Mutating a nanobody against a histidine kinase domain

The target was the dimerisation and phosphoacceptor domain of a signal transduction histidine kinase from unclassified Acidobacteriota: MKPSKQIVKNTLAEERSEQPEDPVRQLCHEISGPLTSILVHCDLLLENASAPDARQRLVAIQGEALRISRSLRAASQN

The starting nanobody was: QVQLVESGGGLVQAGGSLRLSCAASGNIYNVLAMGWYRQTPGSQRELVATINTDDDDPAGNTNYVDSVKGRFTISGDNAKNTVYLQMSSLKPEDTAVYYCNLLADIPRTGTHILYWGQGTQVTVSS

Structure prediction before any mutation:
């Protein structure tokens, strides 16, 4: 059973595994970082956005980004 | 409620190194990612590095802005609820306030929460 609470895995030790990852898992990991960046940038823009249509679009973008993030996390666990 | 406290900033000469720390405390659940962002006066915060949570491949869960690739390394210590940014080969253009953040998922609500630290100043002199 995986812990439900985890901040970050420890990466201070040198990575010694050179095994190729499952292609699906590797793709999920490569997309997760950029997707997190999209969510954060949308929050930063929303801090200062005043135009109602711009805010609505940013919230919609965040909604889609979060939905994709949840799907990637689920796919990487299979 | 989560609180983030950055430390490790300071003045360093170009080519030098610094290690930033971000300690998280409080009800730390459903963490999607932690990261470092930086800001200079008159500009918006920009991405430096992120690390996403994943039990199976910690090395594959990092993302960096191109300008710091090969020089900066993000890592974490779950026992201390802390994320680090190891900065090497520092350049004057790396001078900024560095902010830690933590992105948490709220699954039942369909939303997320983003927490920010107070920031720590990094100054790289030529």
């Amino acid at each position: 059973m995986k812990p439900s609470k985890q901040i970050v895995k420890n990466t201070l030790a040198e990575e010694r595994s050179e095994q190729p990852e499952d292609p699906v898992r590797q793709l999920c990991h490569e997309i997760s970082g950029p997707l997190t960046s999209i969510l954060v940038h949308c929050d930063l823009l929303l801090e200062n956005a005043s135009a109602p249509d711009a805010r609505q679009r940013l919230v919609a973008i965040q909604g889609e980004a979060l939905r994709i993030s949840r799907s990637l996390r689920a796919a990487s666990q299979n | 409620q989560v609180q983030l406290v950055e430390s490790g900033g300071g003045l360093v000469q170009a080519g030098g190194s610094l290690r930033l720390s971000c300690a998280a405390s409080g009800n730390i659940y459903n963490v999607l990612a932690m990261g470092w962002y930086r800001q200079t006066p008159g500009s918006q915060r920009e991405l430096v590095a992120t690390i996403n949570t994943d039990d199976d491949d910690p090395a594959g869960n990092t993302n960096y802005v191109d300008s710091v690739k090969g020089r900066f390394t993000i890592s974490g210590d779950n026992a201390k609820n802390t994320v680090y940014l190891q900065m090497s080969s520092l350049k004057p253009e790396d001078t900024a306030v560095y902010y830690c953040n933590l992105l948490a998922d709220i699954p039942r609500t369909g939303t997320h929460i983003l927490y920010w630290g107070q920031g720590t100043q990094v100054t790289v002199s030529s």

The site lay on the target's helices. One stretch offered His29, Ser32 and Thr36, then the hydrophobic Leu39, Val40 and Leu44 around the acidic Asp43. Another contributed Gln62, Leu66 and the positively charged Arg70 and Arg73.

Every structure here was computed, and each mutation's effect was inferred from a prediction rather than measured. Numbering runs sequentially along each chain and follows no antibody scheme. All mutations were in the nanobody, and each variant was compared with the parent sequence, the best design up to that point.

The first variant combined Ile28 to Val, Thr53 to Val, Asp105 to Phe and Leu114 to Trp. In silico, it lowered affinity for the target. Ile28 and Thr53 had rested against the target's Ile7, and Thr53 also hydrogen-bonded to its Arg73. Asp105 had formed a salt bridge with the target's Arg70, and Leu114 had covered its Val40 and Asp43. The variant could not be placed reliably, and no one mutation could be blamed, so the starting sequence remained the parent.

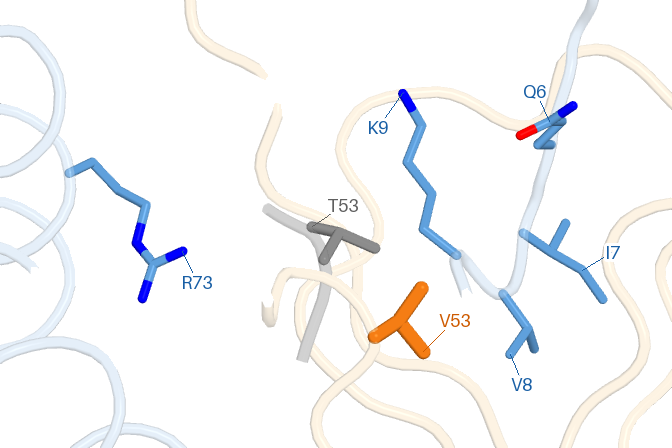
Thr53 to Val near the target's Ile7 and Arg73, with the old side chain gray, the new one orange and target residues blue. Throughout, dashed lines are the polar contacts of just the one model drawn; the text counts only contacts that most of the models share.

After Pro107 to Asp, in CDR3, predicted affinity stood below that of the parent sequence. The proline had only grazed the target's Arg70. An acid beside an arginine looks attractive, but the model found no convincing binding arrangement. Proline restricts the backbone, so it may have been helping to shape the loop.

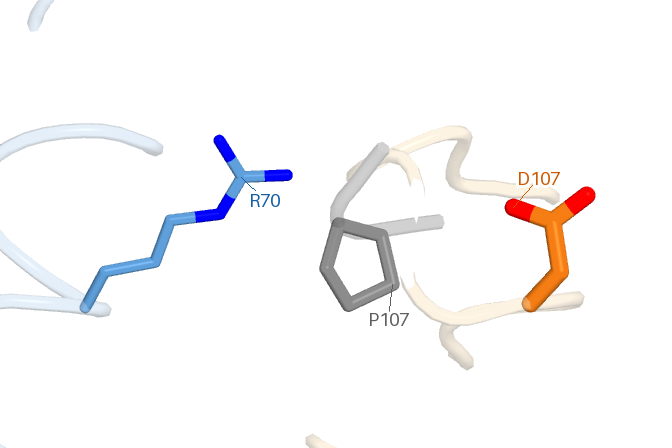
Pro107 to Asp beside the target's Arg70, with the variant laid onto the earlier pose.

With Gly110 to Asp, further along CDR3, predicted binding went up. Old and new residues alike only brushed the target's Leu66 and Arg70. Elsewhere, the nanobody's Asp55 gained a hydrogen bond to the target's Gln77 and Leu103 settled against its Thr36, while some contacts with the target's N-terminal segment disappeared. Asp110 made no salt bridge, but it may have offered longer-range attraction to the arginine or steadied the loop. It was carried forward.

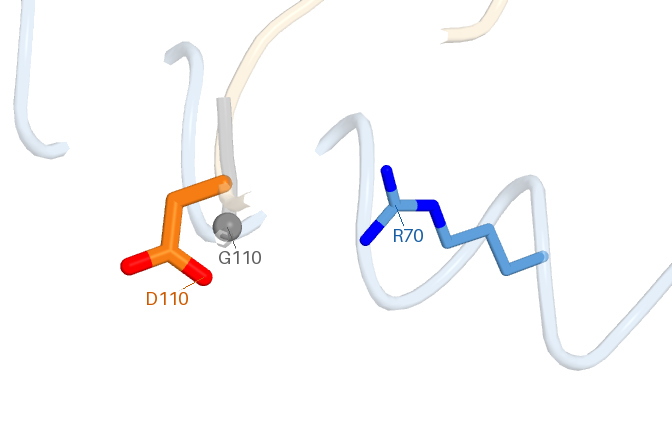
Gly110 to Asp near the target's Arg70.

In silico, Leu32 to Ile in CDR1 raised affinity. The leucine had made glancing contact with the target's Leu66, Ser69 and Arg73, and isoleucine added a light touch on its Thr36. The nanobody's Thr53 lost a backbone hydrogen bond to the target's Arg73. These small differences did not clearly explain the gain, though the branched hydrophobic side chain may have fitted better. Ile32 joined the parent sequence.

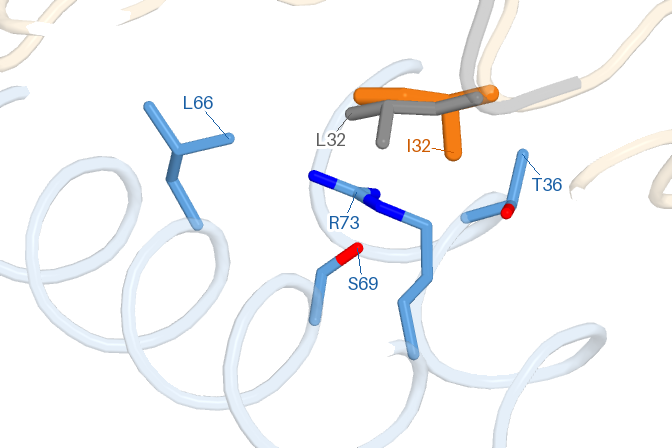
Leu32 to Ile among the target's Thr36, Leu66, Ser69 and Arg73.

Predicted affinity after His112 to Tyr, in CDR3, was about level with the parent's. Histidine had hydrogen-bonded to the target's Asp43 and lain against that residue and Gln62. In a shifted pose, tyrosine lay across the target's Leu39, Gln62 and Leu66, hydrogen-bonding to Gln62 and the Leu39 backbone. The new contacts apparently just made up for the old, and His112 stayed.

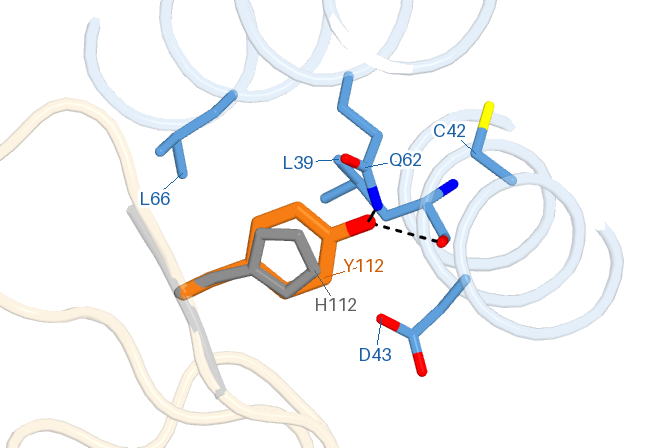
His112 to Tyr with the target's Leu39, Asp43, Gln62 and Leu66.

When Leu103 in CDR3 was changed to Val, modelled binding more or less stayed put. Leucine had packed against the target's Thr36 and Leu39, whereas the shorter valine only skimmed them and Val40. The pose moved, and the nanobody's Asp54 found a salt bridge with the target's Arg25 as Asp57 came away from its His29. That exchange may have offset the looser packing. The parent kept Leu103.

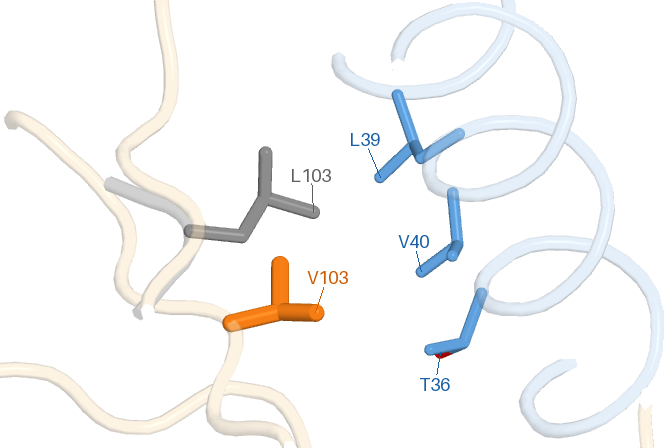
Leu103 to Val near the target's Thr36, Leu39 and Val40.

Another variant carried Asn52 to Gly, Asp55 to Leu, Leu103 to Val and Leu114 to Val. The calculation gave it lower affinity. In CDR2, Asn52 had sat against the target's Ser32 and hydrogen-bonded to its Thr36, while Asp55 had bonded to its Gln77. Neither replacement held a steady contact. As the pose shifted, Val103 kept the target's Thr36 but lost Leu39, and Val114 kept its Asp43 but lost Val40. New contacts elsewhere evidently did not compensate, although the cost could not be divided among the mutations.

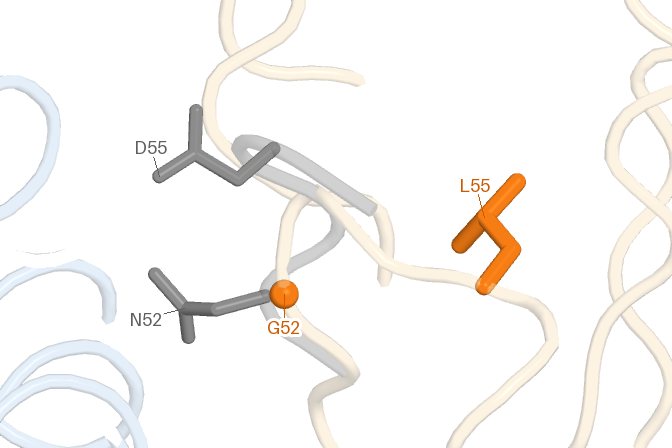
Asp55 to Leu and Asn52 to Gly, with the old binder laid onto the new pose and no target residue close enough to draw.

Thr111 to Leu, in CDR3, left predicted affinity below the parent's. Both residues sat at the fringe of the target's Leu66 and Arg70, so the larger hydrophobic side chain bought no extra packing. The contacts did not explain the decline.

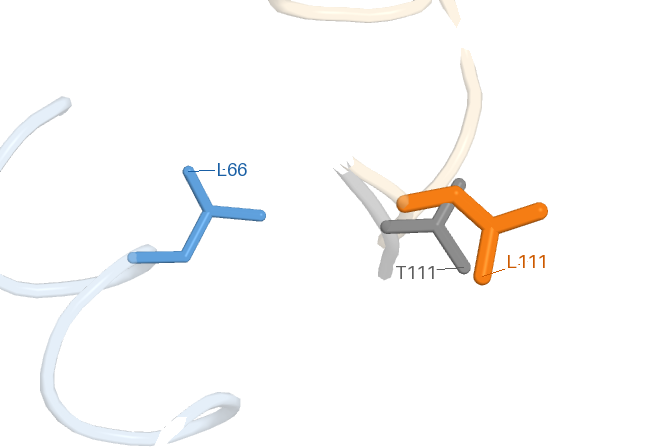
Thr111 to Leu near the target's Leu66.

With Asn101 to His, at the base of CDR3, predicted binding fell sharply. Either residue made only slight contact with the target's Val40. The framework's Tyr37 gained contact with the target's Leu44, and Asn63 lost contact with its Gly33. Those changes seemed small for such a drop, but the ring may have been too bulky for the foot of the loop.

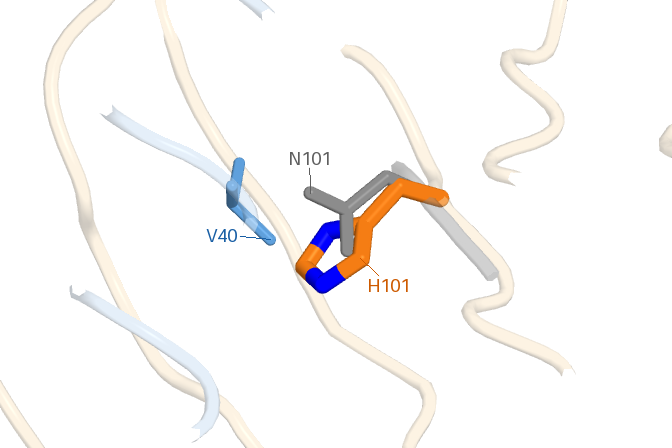
Asn101 to His near the target's Val40.

Asn52 to Asp, Leu103 to Glu, Asp110 to Asn and Leu114 to Tyr came together. In silico, they lowered affinity greatly, and no dependable pose emerged. The set put charges where the nanobody had met the target's Ser32, Thr36 and Leu39, neutralised the acid near its Leu66 and brought a ring to its Val40 and Asp43. Burying an unpaired charge is generally costly, but any of these mutations could have contributed.

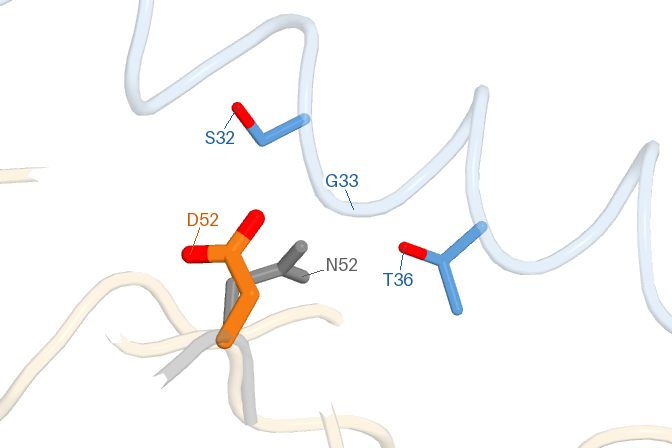
Asn52 to Asp near the target's Ser32, Gly33 and Thr36, with the variant laid onto the earlier pose.

After Asp105 to Val, in CDR3, computed affinity stood far below the parent's. The aspartate had formed salt bridges with both Arg70 and Arg73 of the target, and valine made no lasting contact. The neighbouring Ile106 lost its backbone hydrogen bond to the target's Arg70, and Leu103 came off its Leu39. Asp110 picked up a salt bridge to that same arginine without rescuing the design. This suggested that an acid was needed specifically at position 105, as an anchor for the loop.

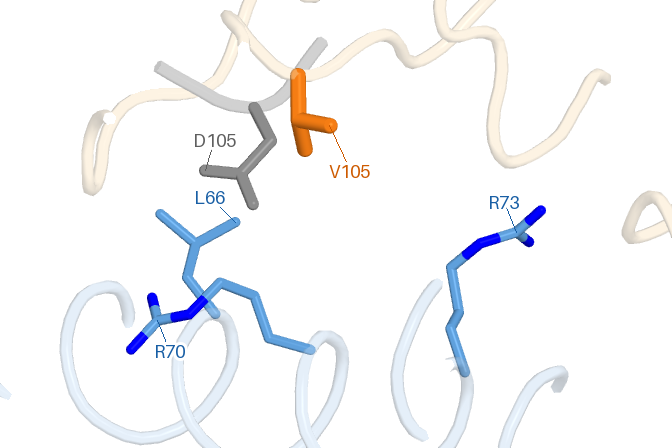
Asp105 to Val with the target's Leu66, Arg70 and Arg73.

Predicted binding dropped steeply with Leu114 to His. The leucine, late in CDR3, had lain against the target's Val40 and Asp43, and with histidine the model could not settle on a complex. A rigid, polar ring probably suited this spot less well than an aliphatic side chain. The earlier tryptophan and tyrosine variants fitted that reading, though both included other mutations.

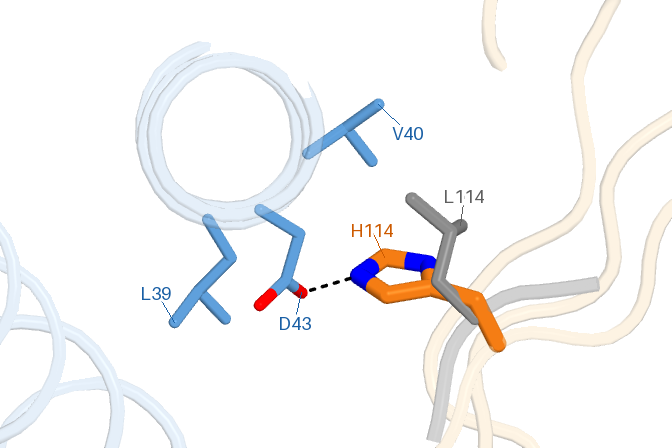
Leu114 to His near the target's Leu39, Val40 and Asp43.

In silico, Ile32 to Thr weakened affinity. Isoleucine had lightly touched the target's Thr36, Leu66, Ser69 and Arg73, while threonine reached only Arg73. CDR3 gained contacts with the target's Arg70, but Leu103 lost its hold on the target's Leu39. Threonine branches like isoleucine but is smaller and polar, so branching alone seemed insufficient without hydrophobic bulk.

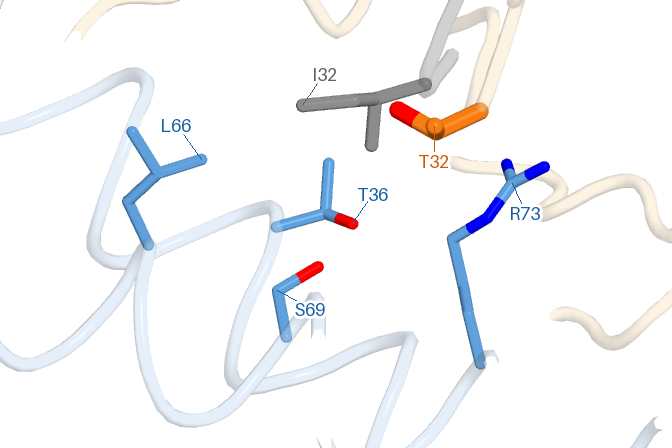
Ile32 to Thr among the target's Thr36, Leu66, Ser69 and Arg73.

Asn52 to Lys put predicted affinity far beneath that of the parent sequence. Lysine still lay against the target's Ser32 but lost the hydrogen bond to its Thr36. The pose shifted, and the framework's Asn61 parted from the target's His29. Together with the glycine and aspartate variants, this pointed to a preference for a short, neutral amide, although only lysine was tried alone.

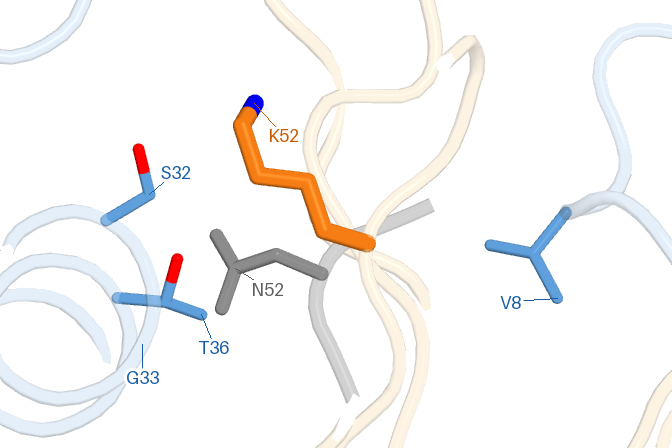
Asn52 to Lys near the target's Ser32, Gly33 and Thr36.

With Tyr29 to Arg, Arg108 to Ala, His112 to Tyr and Leu114 to Val together, predicted binding went up. The nanobody's positions 29 and 108 had no stable target contact before or after. Tyr112 again exchanged the target's Asp43 for its Leu39, Gln62 and Leu66, with the same hydrogen bonds as before, and Val114 rested on the target's Asp43 but no longer on Val40. In the shifted pose, Leu103 took up contact with that valine, and Asp105 pressed against the target's Arg70. Tyr112 alone had made little difference and the other mutations were never isolated, so the credit belonged to the combination. It became the parent sequence.

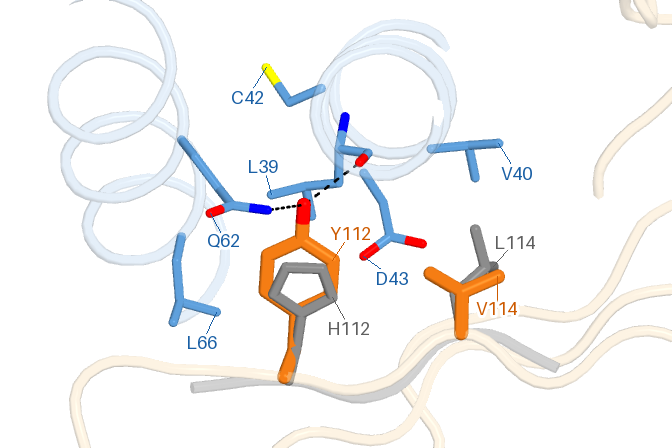
His112 to Tyr and Leu114 to Val with the target's Leu39, Val40, Asp43, Gln62 and Leu66.

A further variant combined Asp56 to Glu, Asp57 to Glu, Ala59 to Thr and Tyr112 to Trp. The model predicted much lower affinity. The two CDR2 acids had been marginal, near the target's Arg25, and their replacements touched even less, while position 59 stayed out of contact. Trp112 retained the target's Gln62 and Leu66 but lost Leu39 and both of tyrosine's hydrogen bonds. The pose moved, and Ile106 lost its bond to the target's Arg70. The larger ring was a plausible cause, but it was not tested separately.

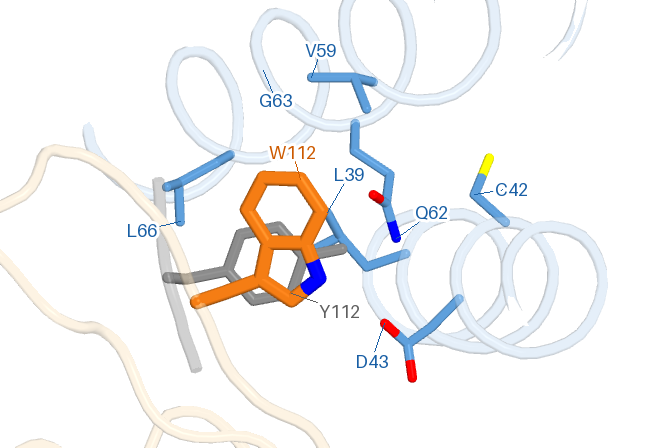
Tyr112 to Trp with the target's Leu39, Asp43, Gln62 and Leu66.

After Asp57 to Trp, Pro107 to Gly, Thr109 to Ala and Tyr112 to Leu, predicted affinity stood below the parent's. Trp57 lost the aspartate's faint contacts with the target's Arg25 and His29, while Gly107, like proline, just grazed its Arg70. Leu112 preserved tyrosine's packing partners but had no hydroxyl for hydrogen bonding. The pose shifted, and the backbone bonds from positions 106 and 109 to the target's Arg70 vanished, though Asp110 gained a salt bridge to it. A looser loop and lost hydrogen bonds may both have mattered.

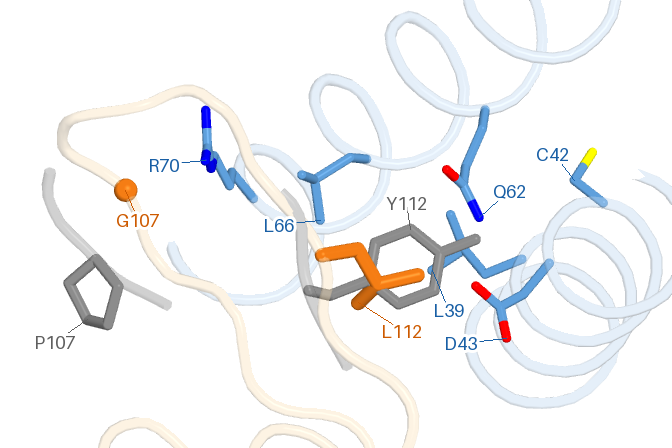
Tyr112 to Leu and Pro107 to Gly with the target's Leu39, Gln62, Leu66 and Arg70.

The best design overall carried Tyr29 to Arg, Leu32 to Ile, Arg108 to Ala, Gly110 to Asp, His112 to Tyr and Leu114 to Val. It was predicted to bind far better than the starting nanobody, with moderate confidence in the modelled interface.

Its sequence was: QVQLVESGGGLVQAGGSLRLSCAASGNIRNVIAMGWYRQTPGSQRELVATINTDDDDPAGNTNYVDSVKGRFTISGDNAKNTVYLQMSSLKPEDTAVYYCNLLADIPATDTYIVYWGQGTQVTVSS

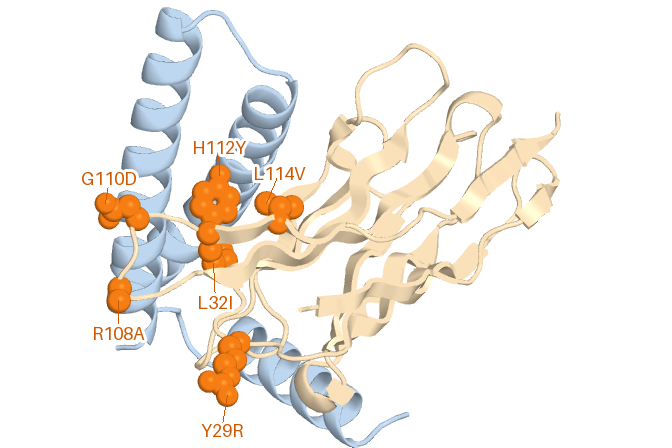
The whole final complex, with the target pale blue, the nanobody pale orange and side chains that differ from the start as orange spheres.

The predictions favored a binder that met the target's Arg70 and Arg73 with an aspartate at position 105, supported by backbone hydrogen bonds from Ile106 and Thr109 to the first of those arginines. In the same loop, they preferred Asp110 to glycine and favored keeping Asn101, Pro107 and Thr111. Outside it, they favored the neutral amide of Asn52 at the target's Ser32 and Thr36, and the hydrophobic Ile32 by its Arg73.

Across the target's Leu39, Val40 and Asp43, the models favored aliphatic side chains at nanobody positions 103 and 114, with the framework's Tyr37 and Trp116 covering the target's Val40 and Leu44. Tyr112 supplied both packing and hydrogen bonds at the target's Leu39 and Gln62, though alone it only matched histidine. The predictions argued against a hydrophobic residue at 105, rings at 101 or 114, lysine at 52 and a small polar residue at 32, and against assuming that any acid placed near an arginine would help.